# Residue changes in a nanobody directed at a HicB-like antitoxin

The target is a bacterial protein, the HicB-like antitoxin of toxin-antitoxin system domain-containing protein.

Target sequence: MATKSYTAIVEREGSGYVALCPELDVASQGDTVESATANLKEAVELFLECADPAEVERRLHTEVFVTRFEAANG

Starting nanobody (the binder), numbered sequentially along the chain: EVQLVESGGRLVRTGGSLRLSCAASGDTFSILAVGWFRQAPGKEREVVAEISLRFGTIWHADFVKGRFTISRDNAKNTVYLQMNSLKPEDTAVYYCAARLINSIAGAFDHWGQGTQVTVSS

The two are predicted to dock like this:
Amino acid sequence: MATKSYTAIVEREGSGYVALCPELDVASQGDTVESATANLKEAVELFLECADPAEVERRLHTEVFVTRFEAANG
Amino acid sequence: EVQLVESGGRLVRTGGSLRLSCAASGDTFSILAVGWFRQAPGKEREVVAEISLRFGTIWHADFVKGRFTISRDNAKNTVYLQMNSLKPEDTAVYYCAARLINSIAGAFDHWGQGTQVTVSS
């Protein structure tokens, strides 16, 4: 089975974590960073398996760049 | 535990304008995206526009580009559809729907009851 890499952006929200895949605008949650990411993987796989190709194309961002920068913080 | 309520649908004349509202309540923090869909009698439901609430990404179907605009008011948990240059073929029941954090297969699985828009000649 061919695989493709996707981005997971994970942040704490309340007592748990939310993981977002910006390429497909799919999110999931979990009690740990690891479980939130695993749940996101499952949600992305189900989306790609089940969604109408037109919906996939509508939501897809094929180039996502995550970078860091420095700013003054007084 | 998310509820969506559409409002603003009514009879308007060809060339007219109308703004629909989709008010969200309940666990609104969990809403990832909101979409507007429409269904005319005897036709399949079709997506009109979508807004992703985390990045603010907006999409409109080609058949409404330049005429309809989706937008949101964060303070009111409300998403709008501004409809301009209305045509008789825009006559339909309009629904708002949401995708949540945890929606199965990333699907729109929370729906409002719909609001009727009728465009007369």

All structures and effects below come from computational prediction, and none has been confirmed by experiment.

## R to N at position 99

Changing R to N at position 99 is predicted to impair binding. In the binder's CDR3, R99 forms a salt bridge with target D25, hydrogen-bonds to its backbone and lies against target R59 despite their like charges. The shorter, neutral asparagine probably cannot hold D25 in this way, and the mutant is not placed reliably. The starting sequence remains the working design.

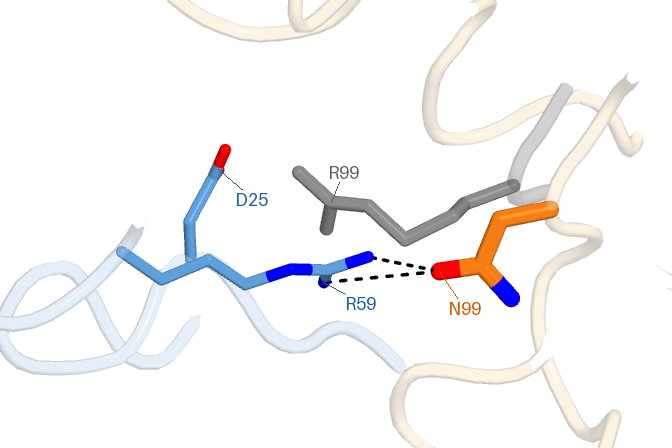
R to N at position 99 near target D25 and R59, with the old side chain gray, the new one orange and target residues blue. Only one of the repeated predictions is pictured each time, with dashes for its possible hydrogen bonds; some don't hold up in repeat predictions, and the text doesn't count them.

## A to S at position 33, S to G at position 52

The mutant with A to S at position 33 and S to G at position 52 ranks worse. Binder A33 grazes target D25, while S52 hydrogen-bonds to it. Glycine lacks the hydroxyl for that bond, but the modelled complex is uncertain and either change could be responsible.

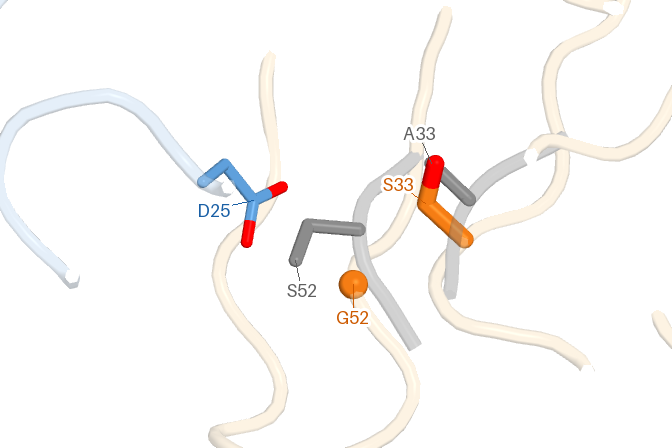
S to G at position 52 and A to S at position 33, with target D25.

## R to Q at position 99

For R to Q at position 99, the predicted effect is negative. Glutamine reaches further than asparagine, yet it too yields no dependable complex. This suggests that target D25 needs arginine's charge or full length, beyond a simple hydrogen-bond donor.

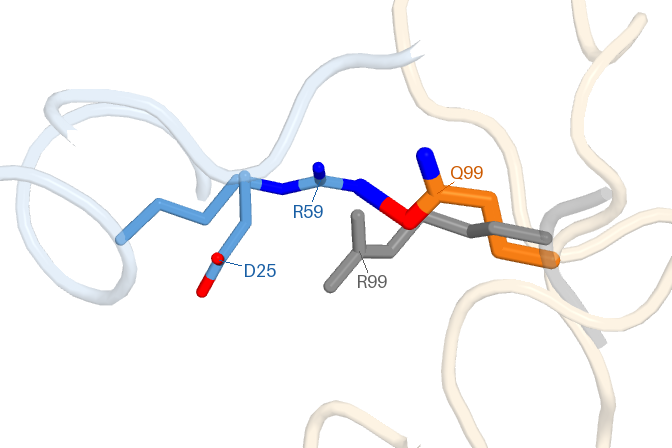
R to Q at position 99, with target D25 and R59.

## F to I at position 29, G to A at position 106

Pairing F to I at position 29 with G to A at position 106 leaves the ranking essentially unchanged. In CDR1, I29 loses phenylalanine's contact with target E13. In CDR3, A106 keeps the backbone hydrogen bond to target R59 and adds contact with target V26 and F47. Loss and gain may cancel, and neither change is kept.

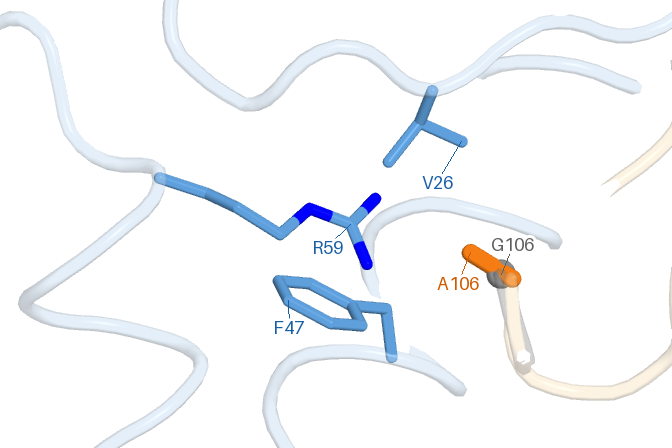
G to A at position 106, with target V26, F47 and R59.

## S to G at position 52, I to P at position 101

With S to G at position 52 and I to P at position 101, the nanobody is less likely to bind, by the model. Binder I101 rests on the target strand residues V18, A27 and S28. Proline could distort CDR3 here while glycine gives up the bond to target D25, although no reliable structure supports either explanation.

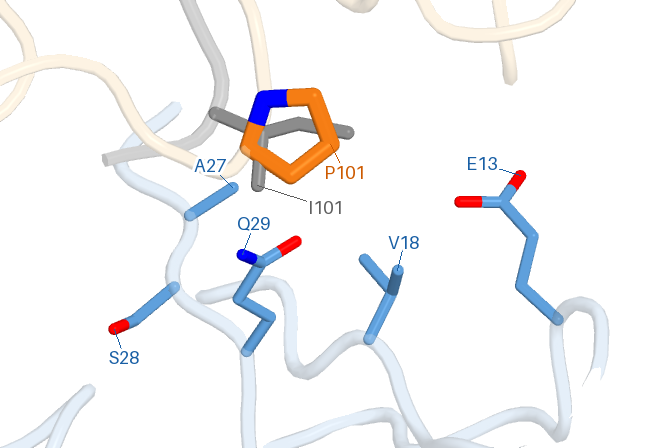
I to P at position 101, with target V18, A27, S28 and Q29.

## T to R at position 57

The change T to R at position 57 ranks far better. In CDR2, threonine only brushes target H61, whereas arginine lies against it and hydrogen-bonds to the backbone of target P22. The longer side chain's reach to these loop residues apparently outweighs a lost salt bridge between binder R54 and target E11. This mutant becomes the working design.

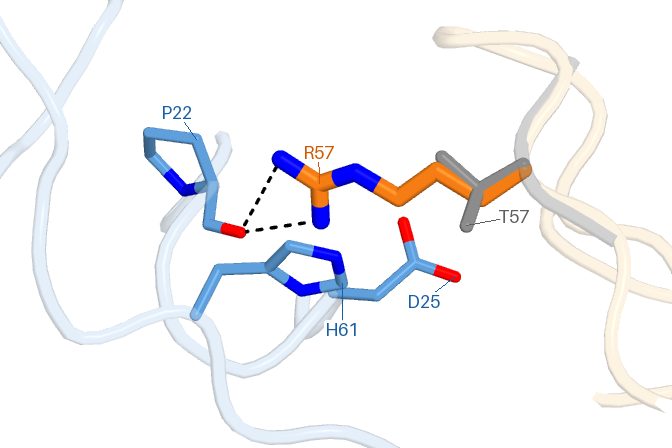
T to R at position 57, with target P22, D25 and H61.

## A to S at position 33, R to F at position 54

Together, A to S at position 33 and R to F at position 54 have a strongly negative predicted effect. Binder R54 still pairs with target E13, a salt bridge that phenylalanine cannot make. That loss plausibly matters, but the mutant's placement is uncertain and the serine may contribute.

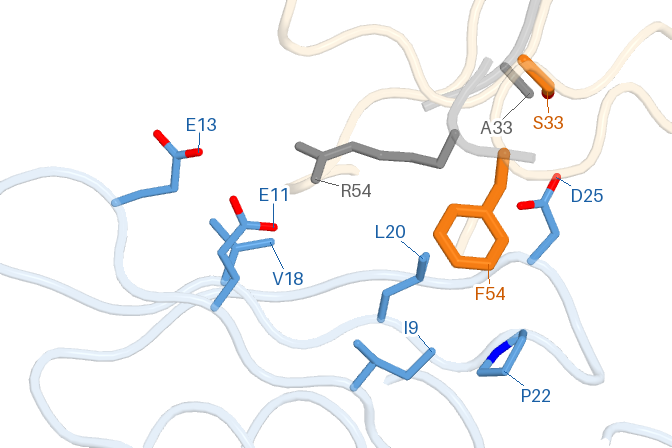
R to F at position 54 and A to S at position 33, with target E11, E13, L20 and D25.

## A to L at position 107, F to Y at position 108

Combining A to L at position 107 with F to Y at position 108 is predicted to improve binding. Binder A107 has no consistent partner, but leucine reaches target F47 and A51. Either ring at position 108 only skims target E55 and R58, so the new hydrophobic contact is the likelier cause, though it is not isolated. Binder R99 also gains packing against target D25, and binder I101 against target Q29. Both changes enter the working design.

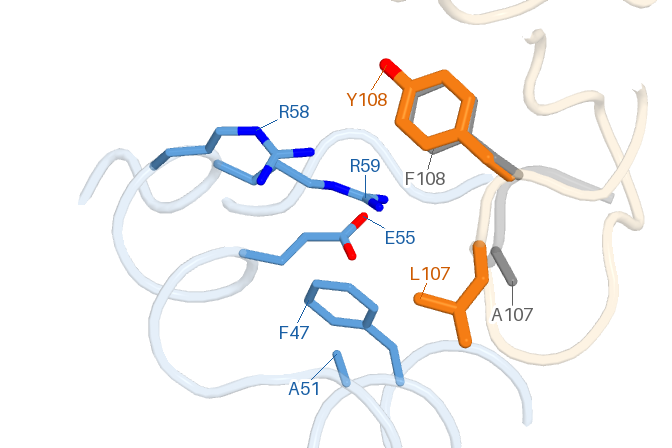
A to L at position 107 and F to Y at position 108, with target F47, A51, E55 and R58.

## R to Y at position 54, R to D at position 99

The mutant carrying R to Y at position 54 and R to D at position 99 ranks far worse. It gives up the arginines that pair with target E13 and D25, and it cannot be placed with confidence. An aspartate at position 99 would probably also repel target D25.

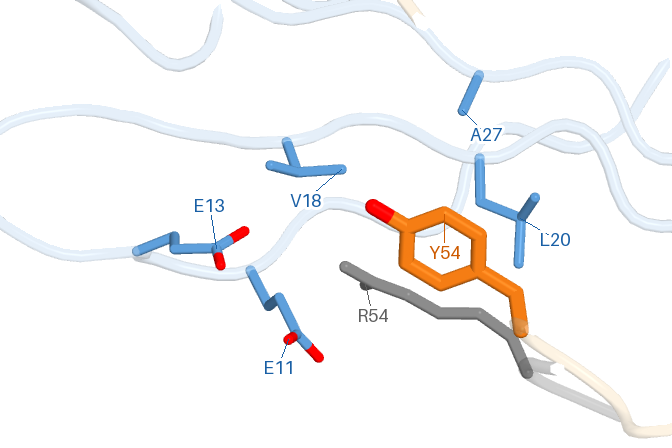
R to Y at position 54, with target E11, E13 and L20.

## L to D at position 107

On its own, L to D at position 107 has a negative predicted effect. Contact with target F47 and A51 disappears, and the new carboxylate sits near target E55. Nonpolar packing seems to be traded for repulsion, and binder R99 also loses its packing against target D25.

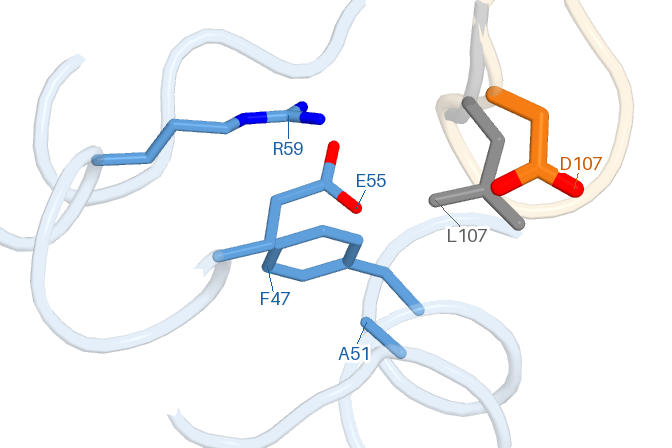
L to D at position 107, with target F47, A51 and E55.

## A to S at position 33

The single change A to S at position 33 ranks worse. Both residues make only marginal contact with target D25, so the local contacts do not explain the result. The effect may be indirect: binder R99 and I101 lose packing against target D25 and Q29, respectively, and binder E50 approaches the like-charged target E55.

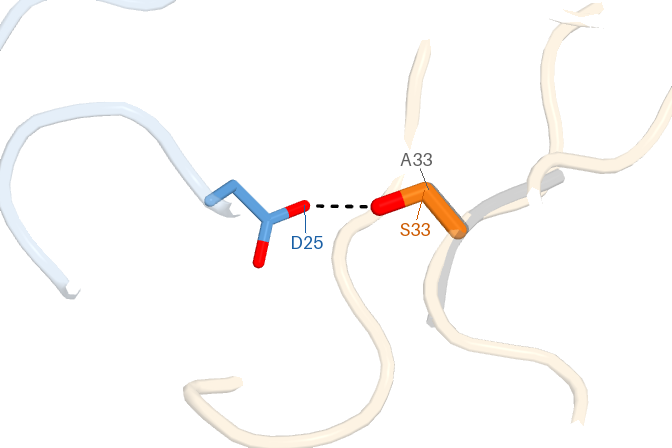
A to S at position 33, with target D25.

## S to G at position 52, A to P at position 105

By the model, S to G at position 52 with A to P at position 105 makes binding much less likely. In the working design, S52 bonds to target D25 and A105 rests against the target helix residue L46. Proline may strain CDR3 and compound the loss of the hydroxyl, but the predicted complex is too uncertain to show this.

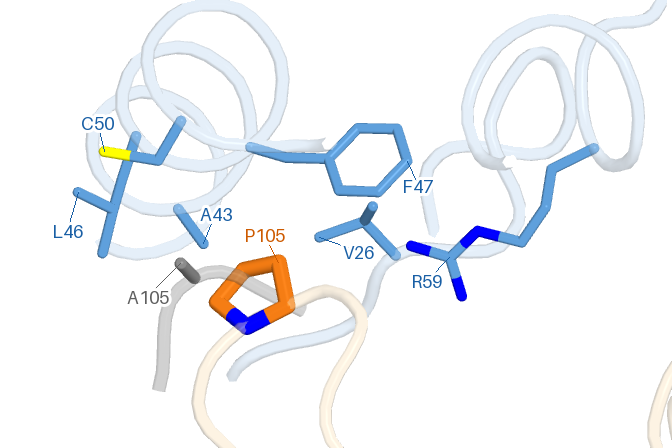
A to P at position 105, with target A43, L46, F47 and C50.

## F to L at position 55, A to D at position 105

For F to L at position 55 with A to D at position 105, the predicted effect is positive. Binder L55 keeps the contacts with target L20 and P22 and adds one with D25, while binder D105 still meets target L46. Leucine may fit this patch more closely than a flat ring, although the two contributions cannot be separated. Both changes are carried forward.

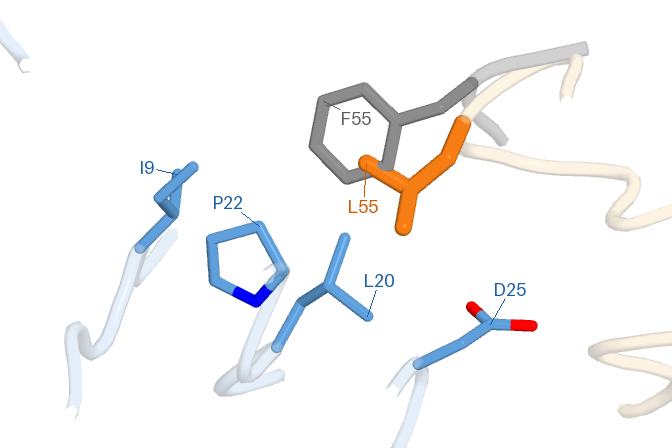
F to L at position 55, with target L20, P22 and D25.

## L to F at position 55, I to P at position 104

Introducing L to F at position 55 and I to P at position 104 is predicted to impair binding. The restored phenylalanine touches target L20 and P22 but not D25, and binder R99 loses its packing there too. Either residue at position 104 only grazes the target around A43 and L46. The result fits a preference for leucine at position 55, though proline may carry its own cost.

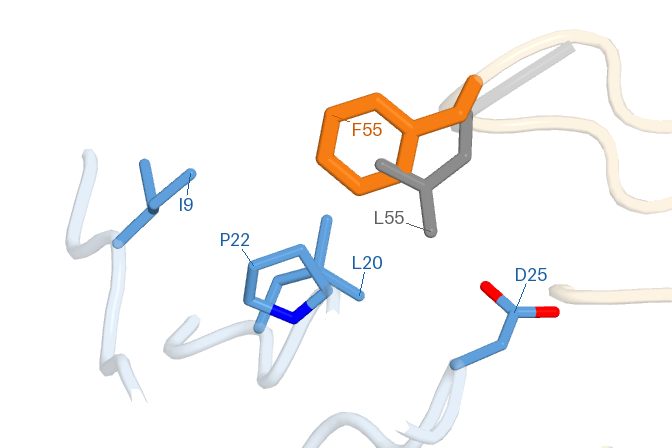
L to F at position 55, with target L20, P22 and D25.

## S to G at position 52, L to E at position 107

With S to G at position 52 and L to E at position 107, the mutant ranks worse. Glycine loses the hydrogen bond to target D25. Glutamate still reaches target F47, but it loses A51 and brings its charge near target E55, as aspartate does. Binder D105 also parts from target L46, and either change could account for the decline.

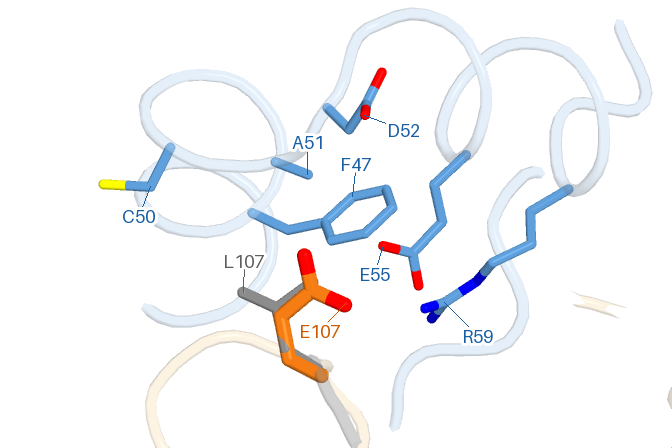
L to E at position 107, with target F47, A51 and E55.

## I to F at position 101

The change I to F at position 101 leaves the nanobody less likely to bind, by the model. Isoleucine contacts target V18, A27 and Q29, and its backbone hydrogen-bonds to that of target S28. Phenylalanine retains all but the A27 contact, while binder R99 loses packing against target D25. The bulky ring seems to fit these strands less snugly.

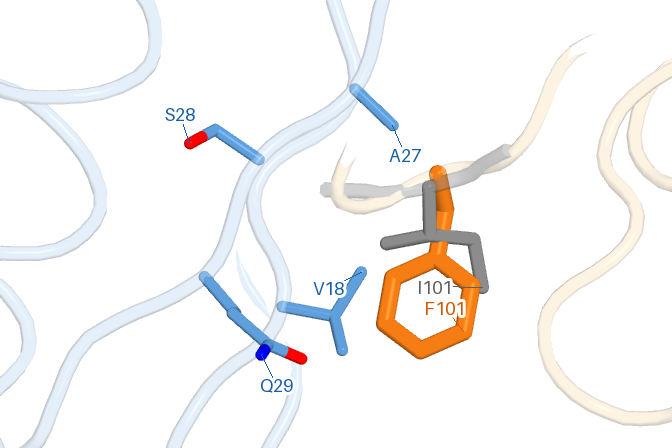
I to F at position 101, with target V18, A27, S28 and Q29.

## L to P at position 32, I to L at position 101

The pair L to P at position 32 and I to L at position 101 is predicted to impair binding severely. In CDR1, L32 spans target D25, V26 and A27, whereas proline reaches only A27. Binder L101 stays against the strands but lacks the backbone bond to target S28. Both changes thus appear to loosen the hold on the same strand.

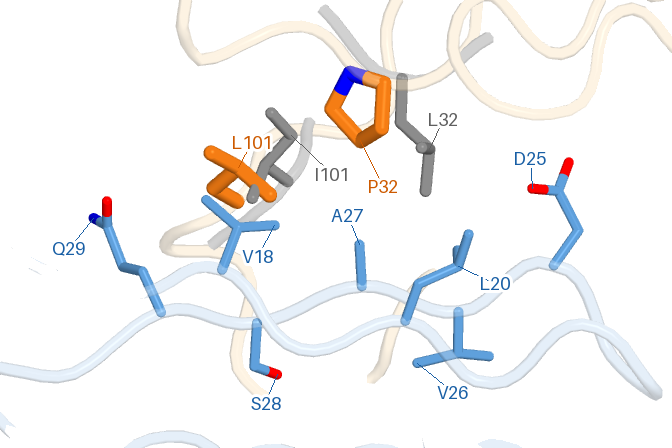
I to L at position 101 and L to P at position 32, with target V18 and D25 through Q29.

## L to Y at position 55, I to M at position 101

A mutant with L to Y at position 55 and I to M at position 101 ranks far worse. Tyrosine, like phenylalanine, misses target D25. Methionine keeps target A27 and the backbone bond to S28 but loses V18 and Q29, perhaps because it lacks isoleucine's branching. A regained salt bridge from binder R54 to target E11 does not compensate.

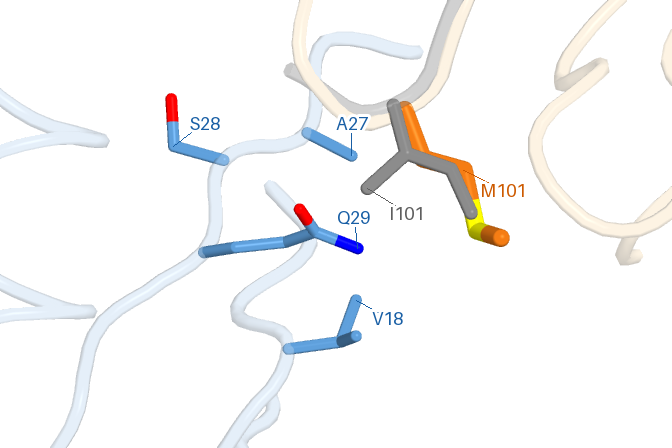
I to M at position 101, with target V18, A27, S28 and Q29.

## The resulting design and the target's preferences

The best design overall ranks far better than the start and has a confidently predicted interface. It carries F to L at position 55, T to R at position 57, A to D at position 105, A to L at position 107 and F to Y at position 108.

Final sequence: EVQLVESGGRLVRTGGSLRLSCAASGDTFSILAVGWFRQAPGKEREVVAEISLRLGRIWHADFVKGRFTISRDNAKNTVYLQMNSLKPEDTAVYYCAARLINSIDGLYDHWGQGTQVTVSS

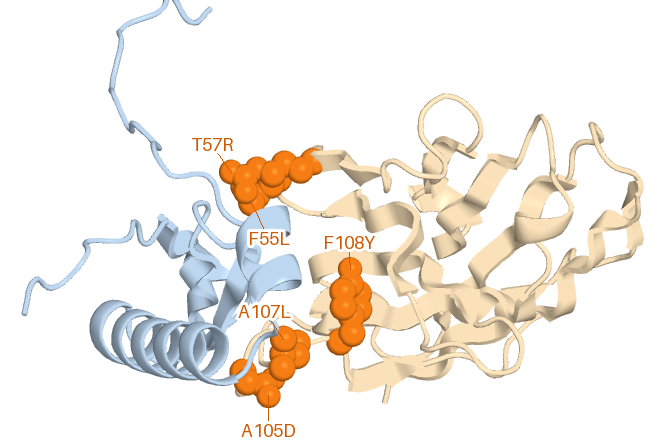
The whole final complex, with the target pale blue, the binder pale orange and side chains that differ from the start as orange spheres.

The predictions favor a binder that surrounds target D25, with arginine at position 99 for the salt bridge and probably serine at position 52 for a hydrogen bond. Arginine at position 57, reaching target P22 and H61, gives the clearest single gain. Binder R54 and E50 supply complementary charges for target E13 and R58, respectively.

Around these polar contacts, the model prefers branched aliphatic side chains: isoleucine at position 101 on the target strands, leucine at position 107 against target F47 and A51 and, judging from paired changes only, leucine at positions 32 and 55. It disfavors replacing binder R99, placing an acid at position 107 near target E55, and using serine at position 33 or phenylalanine at position 101. Glycine at position 52, aromatic residues at position 54 and prolines in the binding loops also accompany worse rankings, although none is tested alone.